# A minibinder interface with an ImmA/IrrE family metallo-endopeptidase

The starting design is an 85-residue minibinder that lays its third helix across strands and loops of an ImmA/IrrE family metallo-endopeptidase from Zhihengliuella. Every structure and outcome here is computed, and none is measured.

Target sequence, possibly a single domain: MLVKEAAKLDAEQVLNTYWDGNFPVDVNGIAKKMGVEVFDSILASDISGYIVKRPGEPAEIHVATDHVPTRKRFTVAHELGHFVERTTRAGDDDFGYVEKRGGKRTLQEFYADEFAGHVLMPQKDVDKMGREGKKPFEMAKAFGVSLDAMMVRLRRLHADA

Starting binder: SADIDALIALLESMEGEDMLNEEDMERVKALMRRIGRDPADVRAAYREFKWAWFRARGQAGTGNRPIEREFRRAFRALLDALRAQ

This is the structural model for those sequences.
Amino acid sequence: MLVKEAAKLDAEQVLNTYWDGNFPVDVNGIAKKMGVEVFDSILASDISGYIVKRPGEPAEIHVATDHVPTRKRFTVAHELGHFVERTTRAGDDDFGYVEKRGGKRTLQEFYADEFAGHVLMPQKDVDKMGREGKKPFEMAKAFGVSLDAMMVRLRRLHADA
Amino acid sequence: SADIDALIALLESMEGEDMLNEEDMERVKALMRRIGRDPADVRAAYREFKWAWFRARGQAGTGNRPIEREFRRAFRALLDALRAQ
Repeated sequence: MLVKEAAKLDAEQVLNTYWDGNFPVDVNGIAKKMGVEVFDSILASDISGYIVKRPGEPAEIHVATDHVPTRKRFTVAHELGHFVERTTRAGDDDFGYVEKRGGKRTLQEFYADEFAGHVLMPQKDVDKMGREGKKPFEMAKAFGVSLDAMMVRLRRLHADA
Repeated sequence: SADIDALIALLESMEGEDMLNEEDMERVKALMRRIGRDPADVRAAYREFKWAWFRARGQAGTGNRPIEREFRRAFRALLDALRAQ
């Protein structure tokens, strides 16, 4: 199974289980339902967020408190992607990730970005808004994501068609 | 063992640094994999060191002294556990 397909399936399962169906997707609420704590924290200037997990304790997602809401939402979704990949696919309860500017582009980072895109901008709802004639800027506003994130999403979904 | 001695030397070369960067942490991880799961007290100290590092790295330069102190304690504890082998 390709990493891209795994991220999609896992994101769909998370949404089916925990999402209330409203936009913007409440990723903090989803994380809480999954037993993951989310904190707005003062972080190093080159760090957008991090996740830590210890055996027997809830995972902690820390997001840069001074980032704008669209960026914070993406960061939480990205870290939740790490949590899902580690716990459901790797069986690992002792891990951490730090999201550094210019950081290494590993397969785990690719998974987490794909997961975040699928969670925040579900394909069915992108397709529906497209049929309604919404422009990318209007979609980004409805999903609560940056225009750049929306454009990346649209290009990836179009390439799959 | 030679792997424990190598890790002790690596950590000693890092003493006095304010924060270990990602490359430093990868070097520590690599040596820990060679040591394996025994001894149990080294393994436990490493888990605490790893956890403390992620928190300290995420908040590096923010002046969070409790997190800095926790990392320094965990660093020392790992080094002490290795030296006791």

Target residues are always labelled as such; all others belong to the binder. At the centre, F54 lies against target V52, G96, Y97 and V98, W51 against target V52 and R54, and R55 against target Y50. The backbone of G58 hydrogen-bonds to that of target A44, while Q59 and the loop residue T62 meet target L43. Salt bridges surround this patch: E22 to target K100, R47 and K50 to target D94, E48 to target R54, and R57 to target D46.

Each mutant is made from, and compared with, the best design so far, called the parent sequence.

## Helix 3 over the target strands

With E48→Y and W51→D, predicted affinity falls. Y48 cannot keep the salt bridge to target R54, and D51 still meets that arginine but no longer covers target V52. Either loss could be responsible, and a new salt bridge from R55 to target E60 does not compensate.

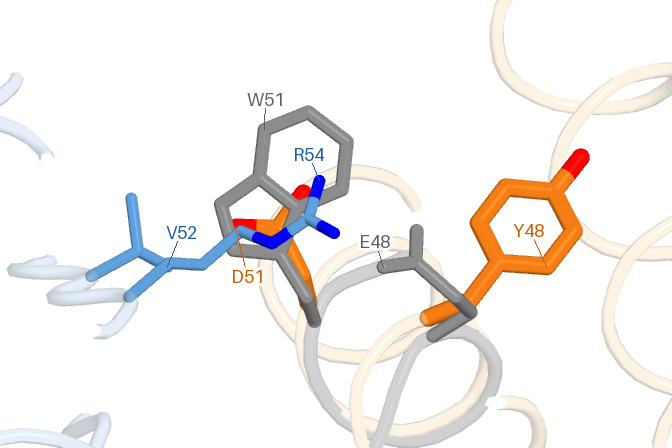
E48→Y and W51→D near target V52 and R54, with old side chains gray, new ones orange and target residues blue. Throughout, dashed lines are the polar contacts of just the one model drawn; the discussion ignores those that don't recur across predictions.

F54→Y raises predicted affinity. The ring keeps its contacts with target V52, G96, Y97 and V98 and gains a hydrogen bond to the target G96 backbone. Tyrosine plausibly suits a strand surface that offers both nonpolar side chains and exposed backbone. This mutant becomes the parent sequence.

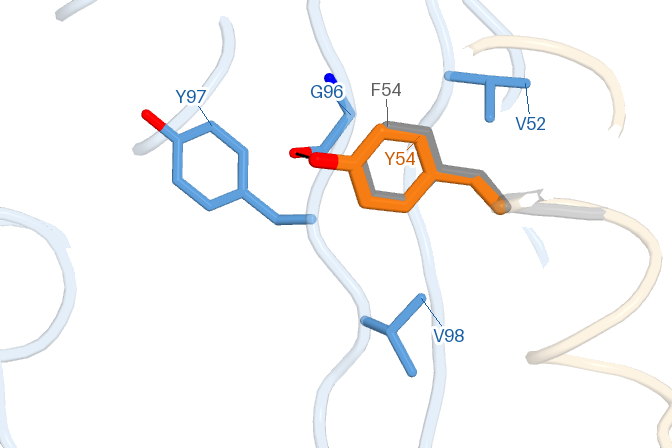
F54→Y with target V52, G96, Y97 and V98.

The Y54→G mutant is less likely to bind, by the model. Glycine only grazes the surface the ring covered, and the hydrogen bond is gone. W53 comes to rest against target V98, but apparently cannot replace the central ring.

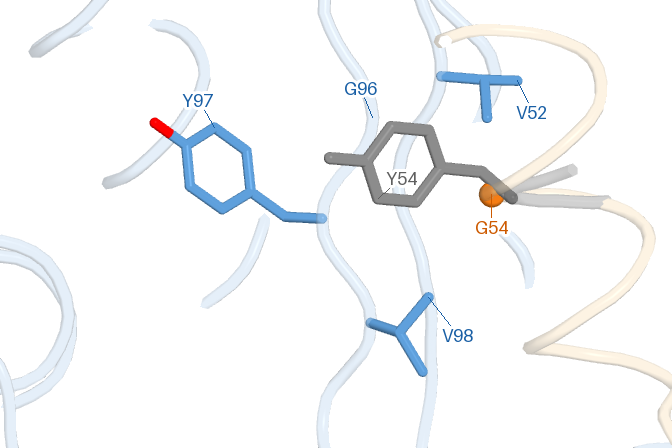
Y54→G with target V52, G96, Y97 and V98.

Combining Y54→K with G58→L makes predicted affinity fall sharply. The model cannot place this binder reliably, so its contacts are unknown. Lysine trades the ring for a charge, and leucine adds bulk where the backbones meet; either could be disruptive.

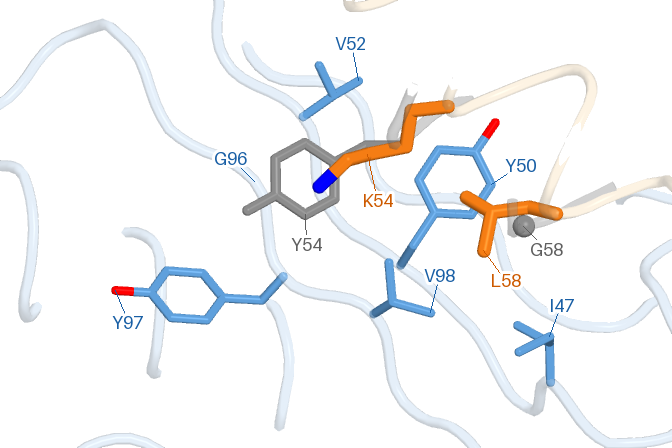
Y54→K and G58→L near target I47, Y50, V52 and V98.

## Contacts with the target loops

R57→T with G58→Q leaves the binder far less likely to bind, by the model. No dependable complex emerges. Threonine lacks the charge to pair with target D46, and glutamine may crowd the approach to target A44, but their effects cannot be separated.

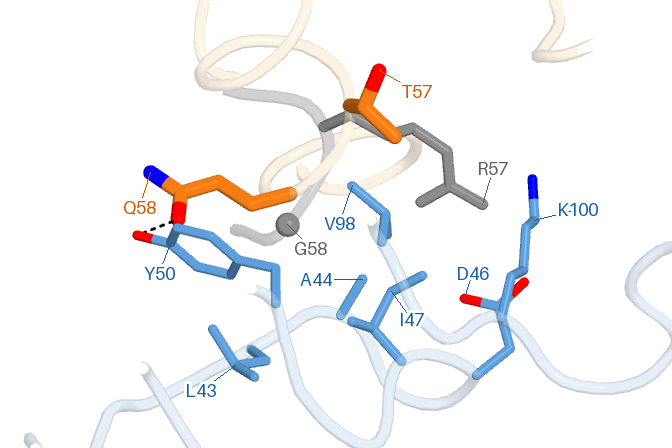
R57→T and G58→Q near target A44, D46, I47 and V98.

For R57→W alone, predicted affinity falls steeply. Tryptophan still touches target V98 but gives up the salt bridge to target D46 and the contact with target I47. Y54 also loses target Y97 and V98. The site seems to favor a flexible, positive side chain over a rigid ring, even with target K100 nearby.

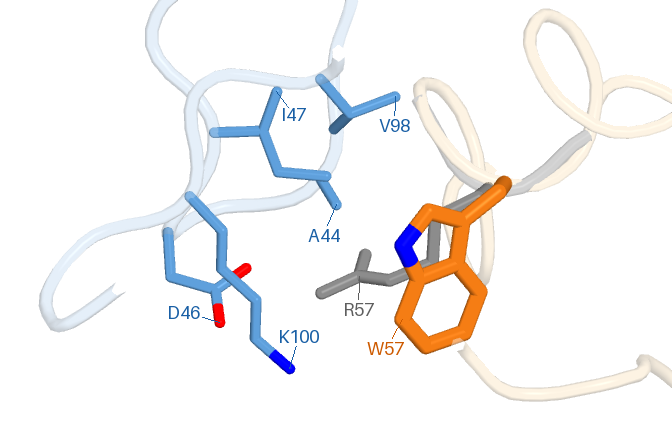
R57→W with target D46, I47, V98 and K100.

E48→K and K50→A together bring a large fall in predicted affinity. The binder's placement becomes uncertain. In the parent sequence these residues pair with target R54 and D94, respectively, so likely causes are a positive charge facing the arginine and the loss of a partner for the aspartate.

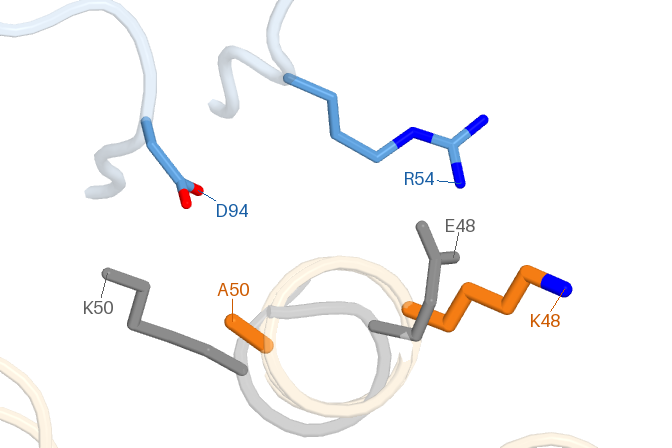
E48→K and K50→A with target R54 and D94.

## The helix face around target Y50 and V52

With W51→Y and G58→A, predicted affinity rises. Y51 preserves the contacts with target V52 and R54. A58 keeps the backbone hydrogen bond to target A44 and adds a methyl group against target Y50, although Q59 loses its hydrogen bond to that tyrosine and R57 leaves target V98. Alanine may fill a small gap and steady the helix, but the credit cannot be assigned to one mutation. Both enter the parent sequence.

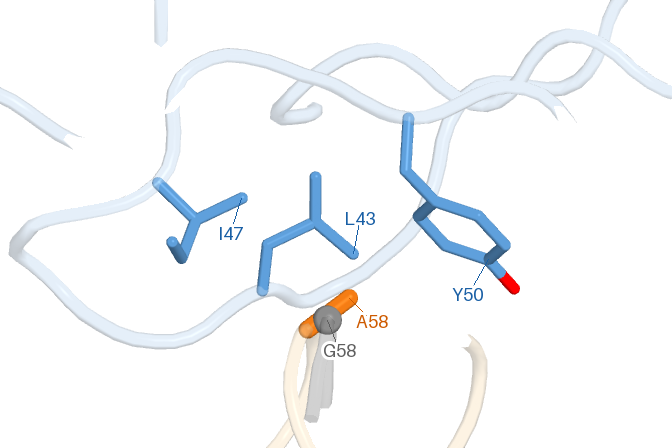
G58→A with target L43, I47 and Y50.

The mutant carrying R55→A and A58→R is much less likely to bind, by the model. It has no trustworthy docked arrangement. Both parent residues touch target Y50, and the exchange probably strips away one contact while overfilling the other site.

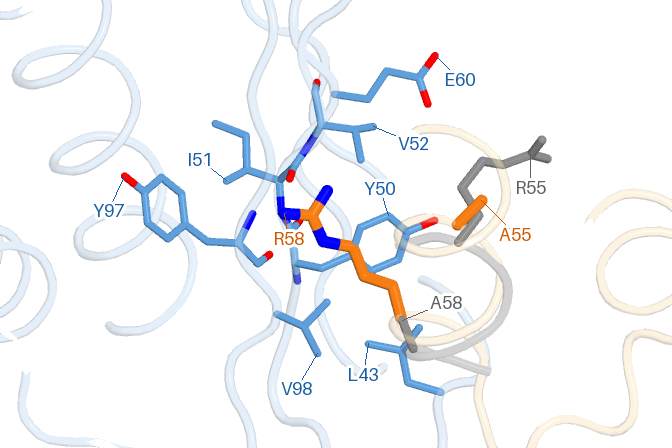
R55→A and A58→R laid onto the earlier design's pose, near target L43, Y50 and V52.

After R47→M and A58→I, predicted affinity falls heavily. Again the complex cannot be modelled with confidence. Methionine cannot form the salt bridge R47 makes with target D94, and branched isoleucine may be too large beside target Y50.

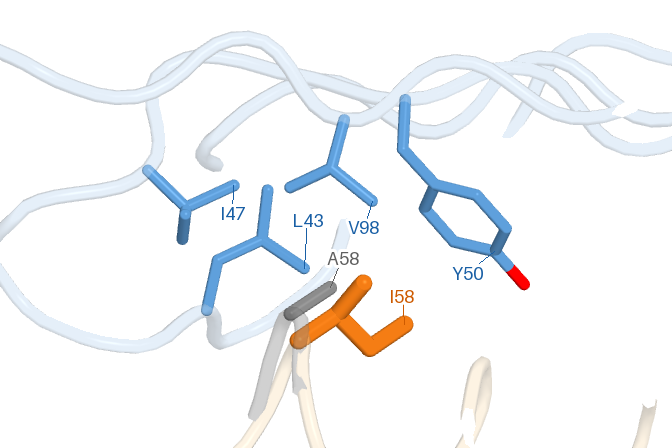
A58→I with target L43, I47, Y50 and V98.

## Helix 2 and the interface rim

E22→H with M25→F makes the binder more likely to bind, by the model. H22 only brushes target V98 and K100, giving up the salt bridge, and position 25 makes no stable target contact before or after. R57 and A58 gain contact with target V98, while K50 and Y54 lose their hydrogen bonds to the target backbone. The contacts give no clear explanation, though helix 2 may alter how helix 3 sits. Both mutations are carried forward.

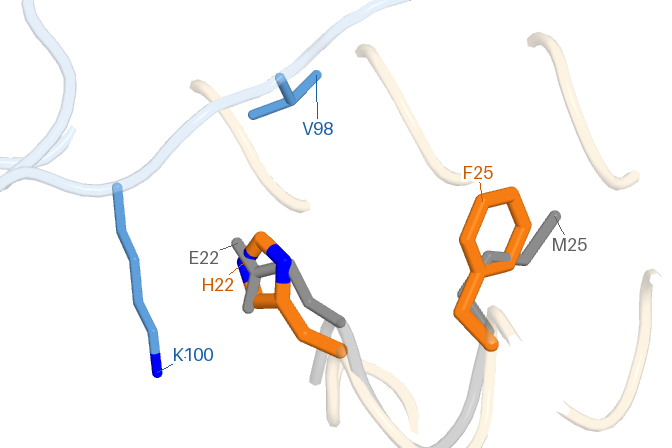
E22→H and M25→F with target V98 and K100.

Predicted affinity falls with E48→D and A60→G. Aspartate keeps the charge but loses the salt bridge to target R54, probably because it is shorter. G60 gives up a faint contact with target A44 and may loosen the loop. Y54 regains its hydrogen bond to target G96, which evidently does not offset these changes.

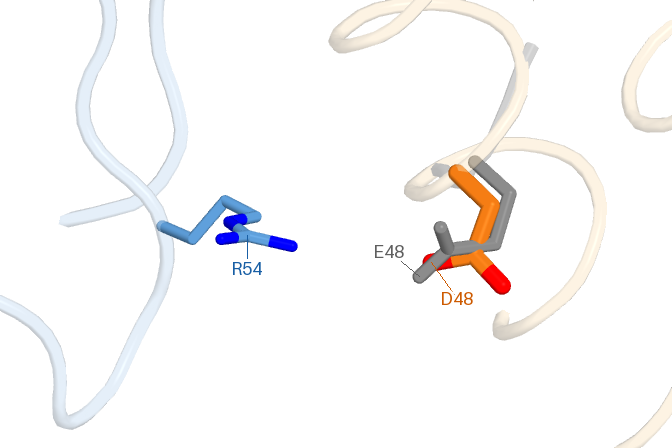
E48→D with target R54.

R43→W and Y51→H also lower predicted affinity. Neither residue at position 43 holds a target contact. H51 still meets target R54 and hydrogen-bonds to target D94, but leaves target V52. The binder shifts, bringing D18 to target K100 and drawing R57 and A58 off target V98. The smaller, more polar ring may anchor the helix less well.

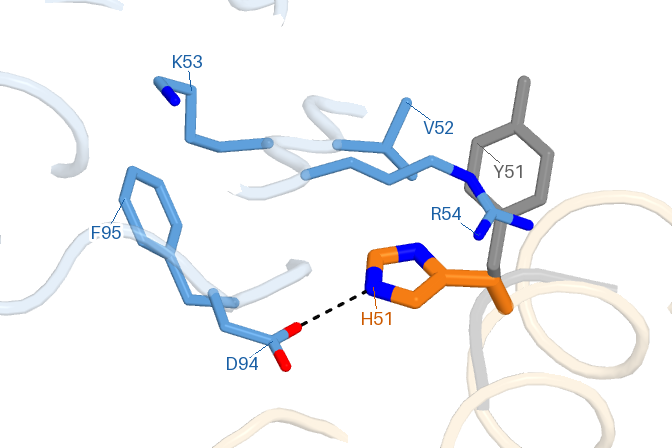
Y51→H with target V52, R54 and D94.

## Helix 3 and the loop that follows it

Y51→F with A60→P produces a steep fall in predicted affinity. F51 keeps the tyrosine's contacts, and P60 settles against target I42, L43 and A44. However, R55 loses target Y50, A58 loses target V98 and T62 loses target I42. Proline may distort the helix end, though an effect of the missing hydroxyl cannot be excluded.

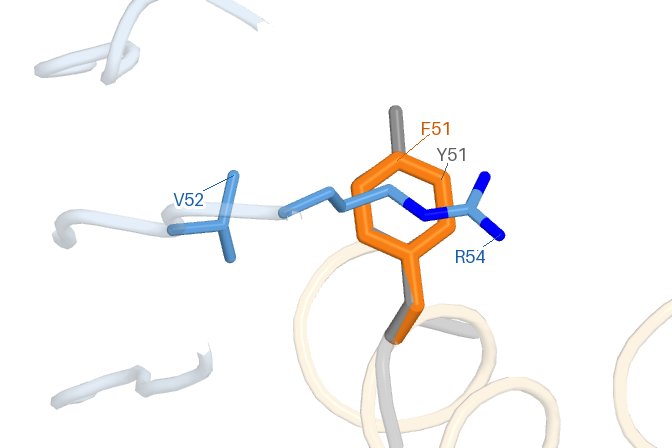
Y51→F with target V52 and R54.

H22→D and Q59→N leave predicted affinity about unchanged. D22 restores a salt bridge to target K100, while R57 and A58 lose target V98. N59, like Q59, only skims target I42, L43, A44 and Y50. Gains and losses may cancel, and the parent sequence is retained.

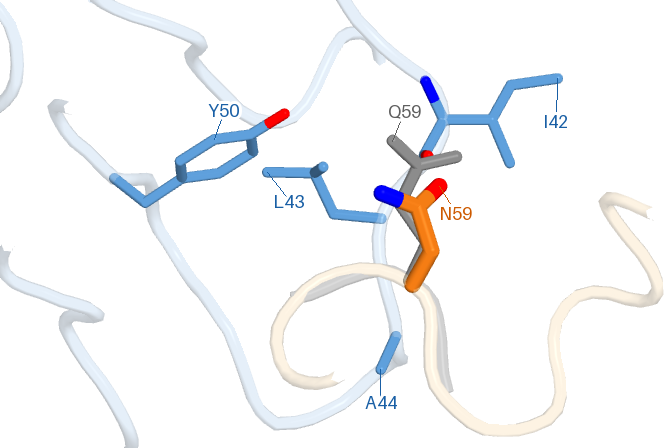
Q59→N with target I42, L43, A44 and Y50.

With R55→M and T62→A, the binder is far less likely to bind, by the model. M55 still lies against target Y50, but A62 keeps only target I42 and loses target L43. Y54 also leaves target V52, and A58 leaves target V98. New contacts with target D94 do not compensate, suggesting that the nonpolar patch matters more, though neither mutation is isolated.

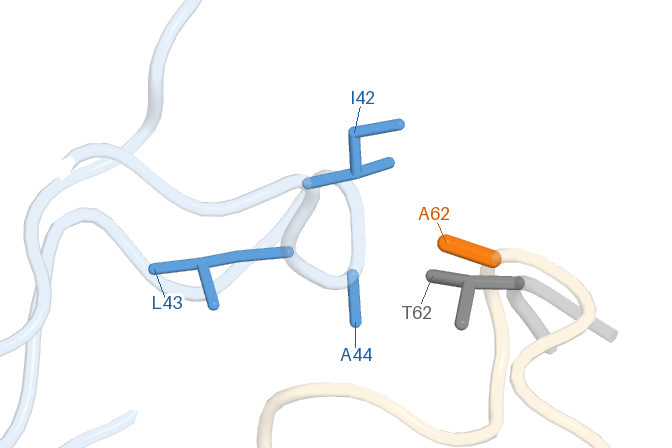
T62→A with target I42, L43 and A44.

## What the target asks of a binder

The best design carries E22→H, M25→F, W51→Y, F54→Y and G58→A. Its interface is modelled with confidence, and its predicted affinity is far above that of the start.

Final binder: SADIDALIALLESMEGEDMLNHEDFERVKALMRRIGRDPADVRAAYREFKYAWYRARAQAGTGNRPIEREFRRAFRALLDALRAQ

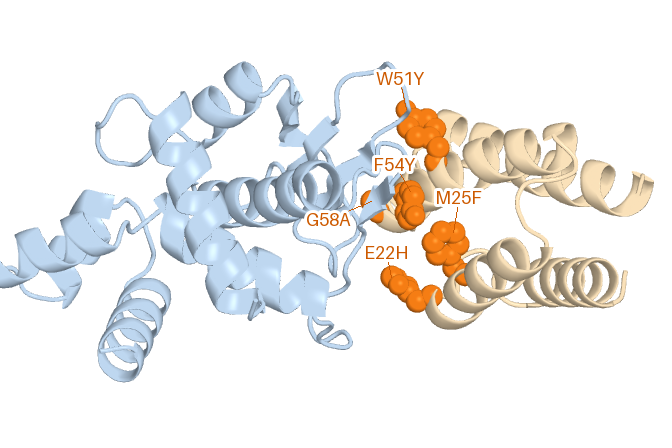
The final complex, with the target pale blue, the binder pale orange and side chains that differ from the start as orange spheres.

The predictions favor a tyrosine at position 54, over target V52, G96 and V98, and another at 51, over target V52 and R54. The ring at 54 appears more important than its hydrogen bond, which the final design lacks. They also favor a small residue at 58, where alanine meets target Y50 and V98 and the backbone bonds to target A44.

Around this centre, the predictions favor glutamate at 48 for target R54, arginine at 57 for target D46, and arginine at 47 beside target D94. R55 against target Y50 and T62 against target I42 and L43 complete the interface. A salt bridge to target K100 appears dispensable.

The changes to avoid, by the model, are removing the ring at 54 and putting tryptophan at 57. Bulk at 58, small polar residues at 51, replacements at 48 or 55, and proline at 60 also look unfavorable, although each is tested only alongside another mutation.